# Minibinder mutations against the copper chaperone PCu(A)C

The target is the copper chaperone PCu(A)C from Beijerinckiaceae.

Target sequence: MKLALIALLLATTAAQAGDIEVRDAWLRATPKNASVAGGYATIVNHGGAPDTLVAASLPMAPDGQIHEMSMANGVMHMGRLPAGLAIPPGATVTLTPGHYHLMFEKPSAQLKAGQTVVGSLTFAKAGKVDVTFAVAGLGATQAPGAKPAGHDMHDMKM

Starting binder: GYVRINVLARTEDQREAVEELIEAIPTRRATERDGHYSWEVPLNPALFDVVAIVLKAFKIEIQ

Here is the predicted structure of the unmutated complex.
Amino acid sequence: MKLALIALLLATTAAQAGDIEVRDAWLRATPKNASVAGGYATIVNHGGAPDTLVAASLPMAPDGQIHEMSMANGVMHMGRLPAGLAIPPGATVTLTPGHYHLMFEKPSAQLKAGQTVVGSLTFAKAGKVDVTFAVAGLGATQAPGAKPAGHDMHDMKM
Amino acid sequence: GYVRINVLARTEDQREAVEELIEAIPTRRATERDGHYSWEVPLNPALFDVVAIVLKAFKIEIQ
Repeated sequence: MKLALIALLLATTAAQAGDIEVRDAWLRATPKNASVAGGYATIVNHGGAPDTLVAASLPMAPDGQIHEMSMANGVMHMGRLPAGLAIPPGATVTLTPGHYHLMFEKPSAQLKAGQTVVGSLTFAKAGKVDVTFAVAGLGATQAPGAKPAGHDMHDMKM
Repeated sequence: GYVRINVLARTEDQREAVEELIEAIPTRRATERDGHYSWEVPLNPALFDVVAIVLKAFKIEIQ
């Protein structure tokens, strides 16, 4: 009579669900001859294992960096994150103005509000993810098409 | 609260970029004389990000 071995593999199944989702990706429009451009996105790790955002690229600016913004002694600092940005399992990490941003150096073309640009974000585990960036205005603090509080009241059909 | 920002914009591109920046974000008490721009920005990290990126893009240093 063969003994049925029921192995309970509780920890290993949770560690293999490492899906990356990128939402609300956007770029700041650049004035003419700007030597850098800023980019932003929301990153969700649906998986059970940690990942790291390690690179970013646009067709016009292939060497993107990840930066952290901080304020110290009344001075704004931008610091590169050379090891990348950690995306813990189950976490949502937002690159937003004043916190984290993508820095694209020496763009070969001006970024104009209303454009879309297909670039990529590269993760240590998930690999390269193609991302469509919407280009917002110079002073934007959020993705294009994000609605401010109260904006929907103008579309009410009463 | 507000933070005052002072820059010297030496080139035409730098002056155009600073003027565009000042018009694109909430600012007050903006003055300009001979490429010296001075203005106030609300204490808001997102607005500081906008300022920092534009100034870096044109190699403009805060005075």

All structures here are computed, and the effect of each mutation is inferred from those models rather than measured.

## Along the binder's second helix

Phe58Asn makes predicted binding far weaker than in the starting design. Phe58, on binder helix 2, lies against the target loop from Pro31 to Ala34. The mutant cannot be placed reliably on the target, so its contacts are unknown, but a small polar amide may be a poor substitute for that nonpolar surface.

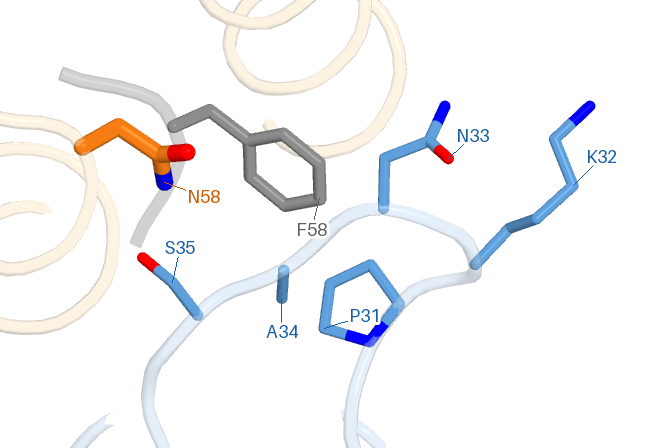
Phe58Asn beside target Pro31 to Ser35, with the old side chain in gray, the new one in orange and target residues in blue. In every panel, a dashed line is a polar contact in that particular model; only those that persist from model to model count as bonds in the text.

Pro45Ser is predicted to be damaging. Both proline and serine only graze target Gly98, so the contacts offer no explanation. Proline's rigidity may help shape the beginning of helix 2, and it stays.

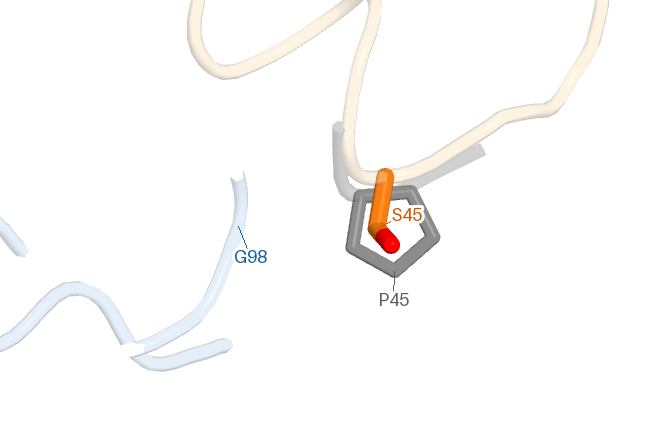
Pro45Ser near target Gly98.

With Asp49Glu, predicted binding is stronger, and this mutant becomes the best design so far. Asp49 forms a salt bridge with target Arg28, hydrogen bonds to Tyr40, His101 and the Gly98 backbone, and rests against Pro97 and Gly98. Glutamate gives up the salt bridge, keeps the rest, and adds close packing with Tyr40, Met69 and His101. Its extra methylene probably fills the site better while preserving the hydrogen bonds.

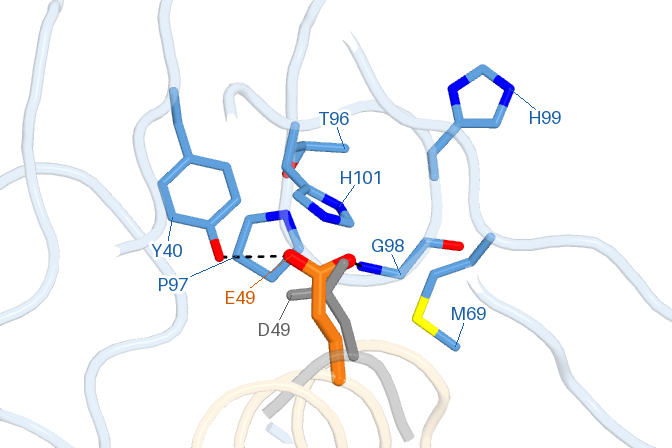
Asp49Glu among target Tyr40, Met69, Thr96 to His99, and His101.

Val54Ile leaves predicted binding about the same. Valine just brushes target Leu138, whereas isoleucine sits against both Leu138 and Pro31, and binder Leu47 comes up against target Thr141. The added contact brings no clear benefit, so Val54 remains.

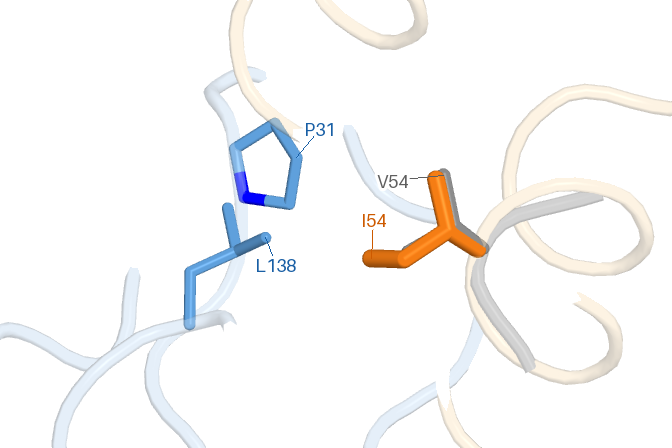
Val54Ile with target Pro31 and Leu138.

Phe58His is predicted to be severely damaging and is dropped. Like phenylalanine, histidine touches target Pro31, Asn33 and Ala34, and it also hydrogen bonds to the Lys32 backbone. Binder Ala57 gains contact with target Val36, but Glu49, Val50 and Lys56 lose their packing against target Gly98, Gly139 and Met103, respectively. As with asparagine, polarity seems unwelcome here.

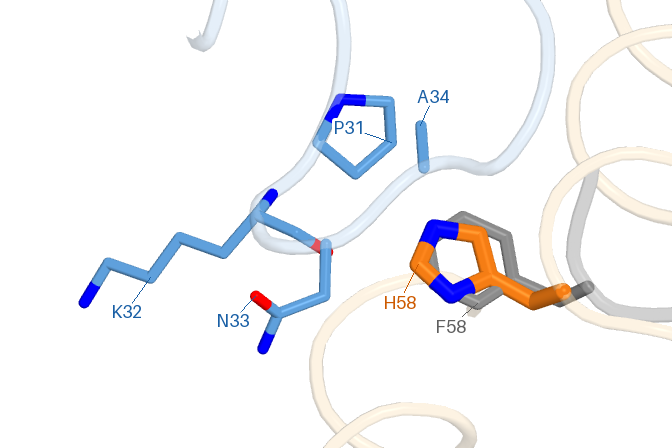
Phe58His against the target loop from Pro31 to Ala34.

## The loop leading into helix 2

Predicted binding is much weaker with Asn44Tyr. Neither residue makes a lasting contact with the target, although binder Asp13 stops packing against target Asn33. The contacts do not account for so large a loss. A bulky ring may disturb the binder's own loop, and Asn44 is kept.

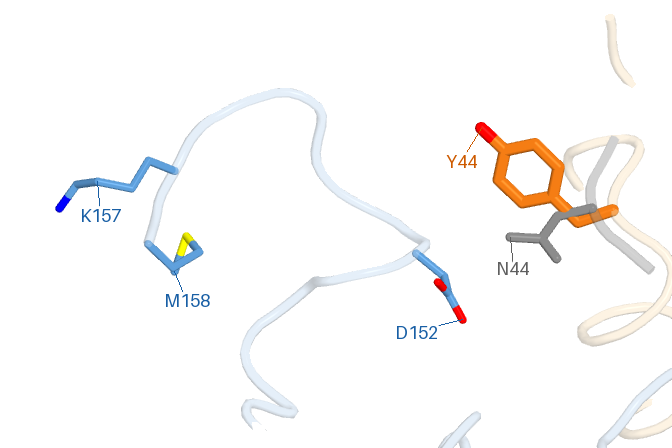
Asn44Tyr with target Asp152, Lys157 and Met158.

Leu43Met is predicted to be tolerated, with no real gain, and is not carried forward. Neither side chain consistently reaches the target, and the two are similar in size and nonpolar character.

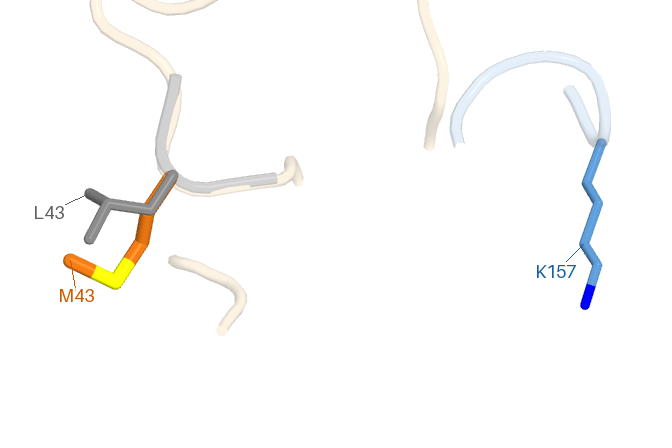
Leu43Met with target Lys157.

## Where the helices meet His101, Leu138 and Pro31

Glu49Leu makes predicted binding far weaker. Leucine still lies against target Met69, Pro97, Gly98 and His101, but it cannot make glutamate's hydrogen bonds and no longer reaches Tyr40. Binder helix 1 also loses contacts with target Pro31, Asn33 and Leu138. Nonpolar packing alone appears insufficient, so Glu49 stays.

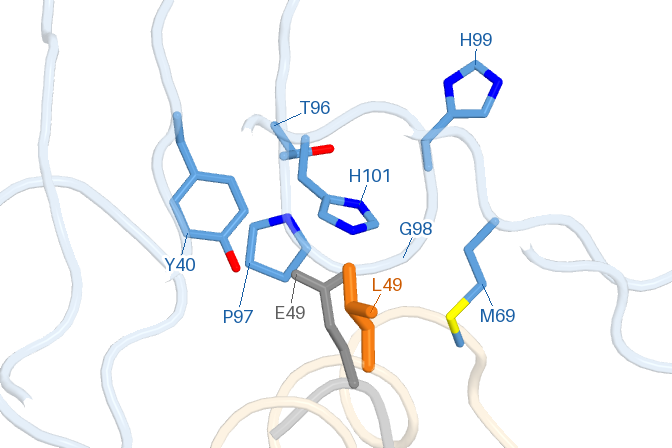
Glu49Leu among target Tyr40, Met69, Thr96 to His99, and His101.

A large drop in predicted binding follows Glu20Leu, which is set aside. Glu20, on helix 1, rests against target Pro31 and Leu138. Leucine only skims Leu138, and binder Asp13 loses its packing with target Asn33. Although these target partners of Glu20 are nonpolar, glutamate's longer, flexible chain may reach them better while leaving its charge in water.

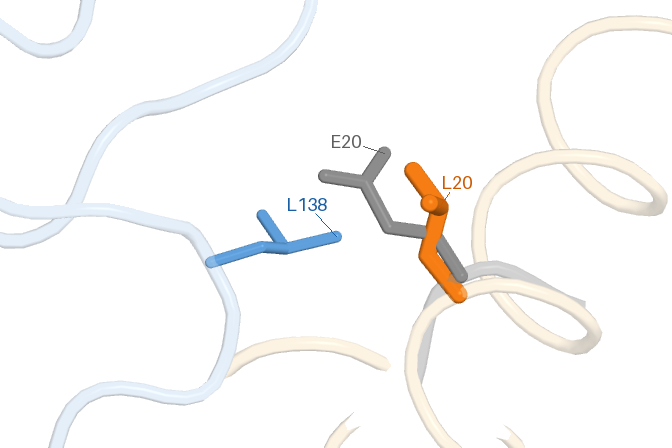
Glu20Leu near target Leu138, with the old binder overlaid on the new pose.

Phe58Val is predicted to be advantageous, and joins Asp49Glu in the best design so far. Where phenylalanine spans target Pro31 to Ala34, valine touches only Pro31. Elsewhere, binder Glu16 gains a salt bridge to target Lys32, Ile53 settles against His101, and the Lys56 backbone hydrogen bonds to Ser35. Packing is lost between binder Asp13 and target Asn33, and between binder Glu20 and target Pro31. Taken with asparagine and histidine, this suggests that position 58 needs to be nonpolar, and that less bulk lets its neighbors seat better.

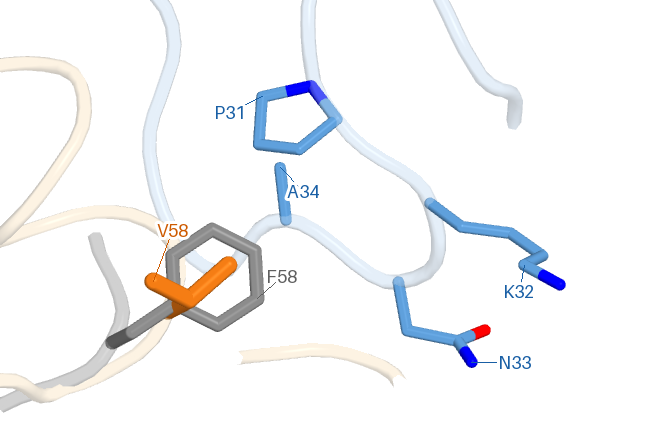
Phe58Val beside the target loop from Pro31 to Ala34.

Glu49Arg leaves predicted binding far weaker and is discarded. The model finds no dependable arrangement for this complex. Arginine is longer and positively charged, and it presumably cannot replace glutamate as a hydrogen bond acceptor for target Tyr40, His101 and the Gly98 backbone.

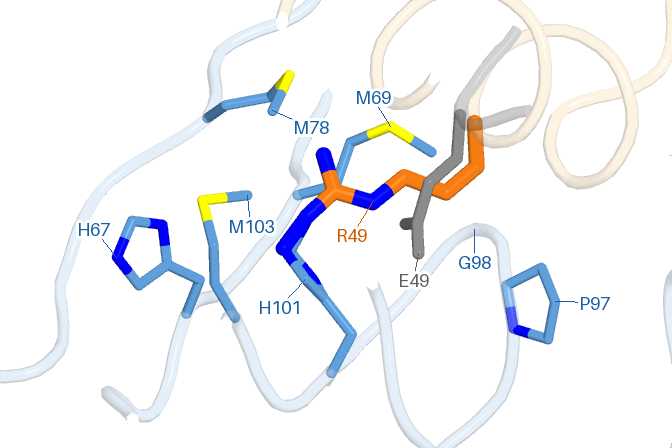
Glu49Arg with target His67, Met69, Met78, Pro97, Gly98, His101 and Met103.

## The base of helix 2 and the loops flanking helix 1

With Leu47Glu, predicted binding is weaker. Both side chains make only glancing contact with target Thr141, while binder Glu49 loses its packing against target Tyr40. A charge here may unsettle helix 2, though the contacts leave the cause unclear. Leu47 is retained.

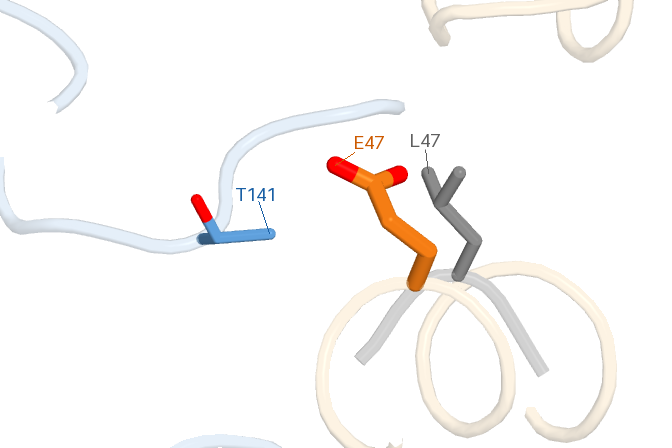
Leu47Glu near target Thr141.

Phe48Tyr makes little difference to predicted binding, and phenylalanine stays. Phe48 lies against target Met71 and Met76, and tyrosine against Met69 and Met76. These flexible, nonpolar side chains seem to accommodate either aromatic ring.

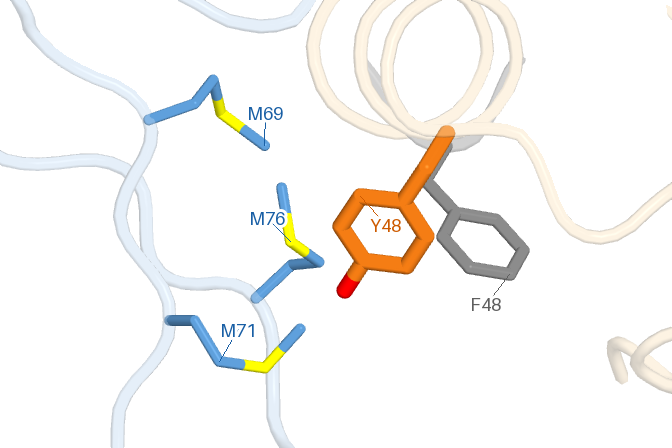
Phe48Tyr with target Met69, Met71 and Met76.

Thr11Asn is predicted to be neutral and is not adopted. It exchanges one small polar residue for another in the loop before helix 1, and neither holds a contact with the target.

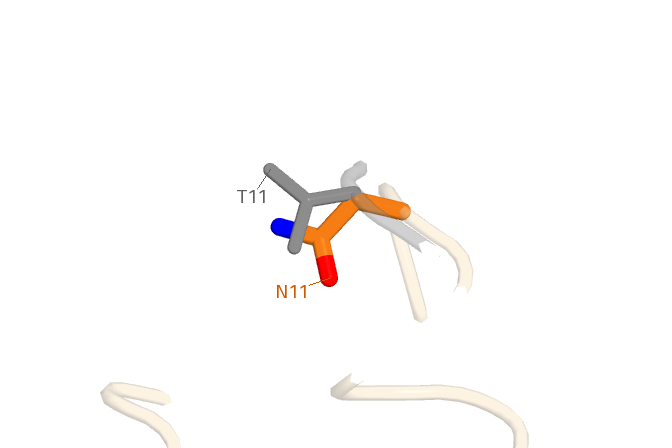
Thr11Asn, with no target residue close enough to be drawn.

Predicted binding is much weaker with Glu49Phe, so glutamate remains. The ring touches the same target residues, Tyr40, Met69, Pro97, Gly98 and His101, but makes none of the hydrogen bonds. Binder Ala46 also loses contact with target Pro97, and Ile53 with His101. As with leucine, filling the site without satisfying its polar groups appears costly.

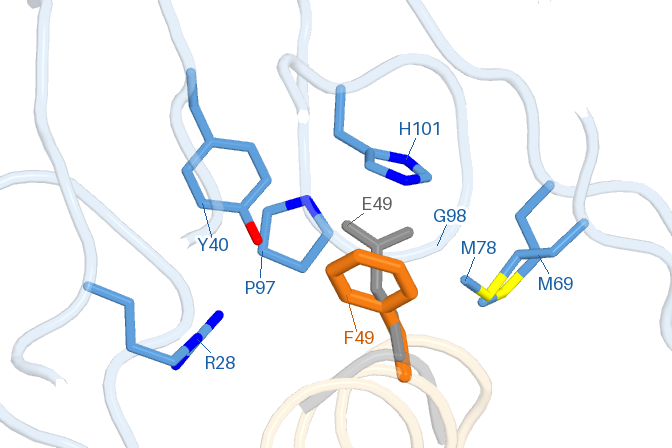
Glu49Phe with target Arg28, Tyr40, Met69, Met78, Pro97, Gly98 and His101.

Ile25Ala is predicted to be damaging and is not kept. Ile25, in the loop after helix 1, rests on target Gly139, where alanine makes no lasting contact. Binder Leu21 gains contact with target Leu138, but this apparently does not make up for the lost bulk.

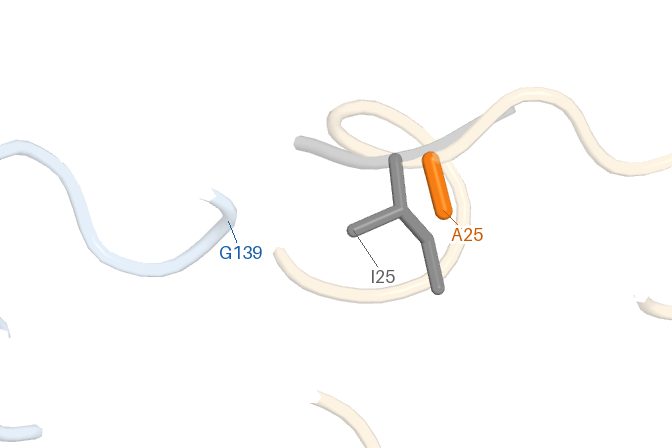
Ile25Ala near target Gly139.

## What the target favors

The best design overall is Asp49Glu + Phe58Val. Its predicted binding is far stronger than that of the starting design, and its interface is modelled with confidence.

Final binder: GYVRINVLARTEDQREAVEELIEAIPTRRATERDGHYSWEVPLNPALFEVVAIVLKAVKIEIQ

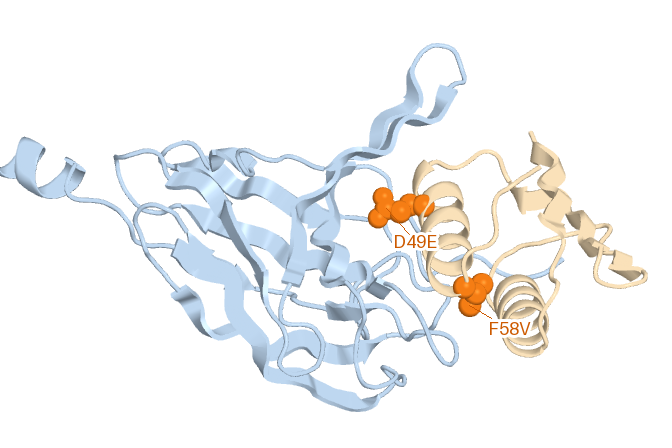
The whole final complex, with the target in pale blue, the binder in pale orange and the side chains of Asp49Glu + Phe58Val as orange spheres.

The predictions favor an interface carried mainly by binder helix 2. Position 49 calls for an acidic side chain that hydrogen bonds to target Tyr40, His101 and the Gly98 backbone, with glutamate ahead of aspartate. Position 58 prefers a nonpolar residue against target Pro31, with compact valine ahead of phenylalanine. Position 48 accepts phenylalanine or tyrosine against the target's methionines, and position 54 accepts valine or isoleucine beside target Leu138.

Outside that helix, the models favor keeping binder Glu20 against target Leu138 and the bulk of Ile25 against target Gly139. They also favor Asn44, Pro45 and Leu47, although these make little direct contact.

The changes to avoid, according to the predictions, are above all nonpolar or positive residues at 49, polar residues at 58, leucine at 20 and tyrosine at 44. Extra contacts alone do not reliably strengthen predicted binding.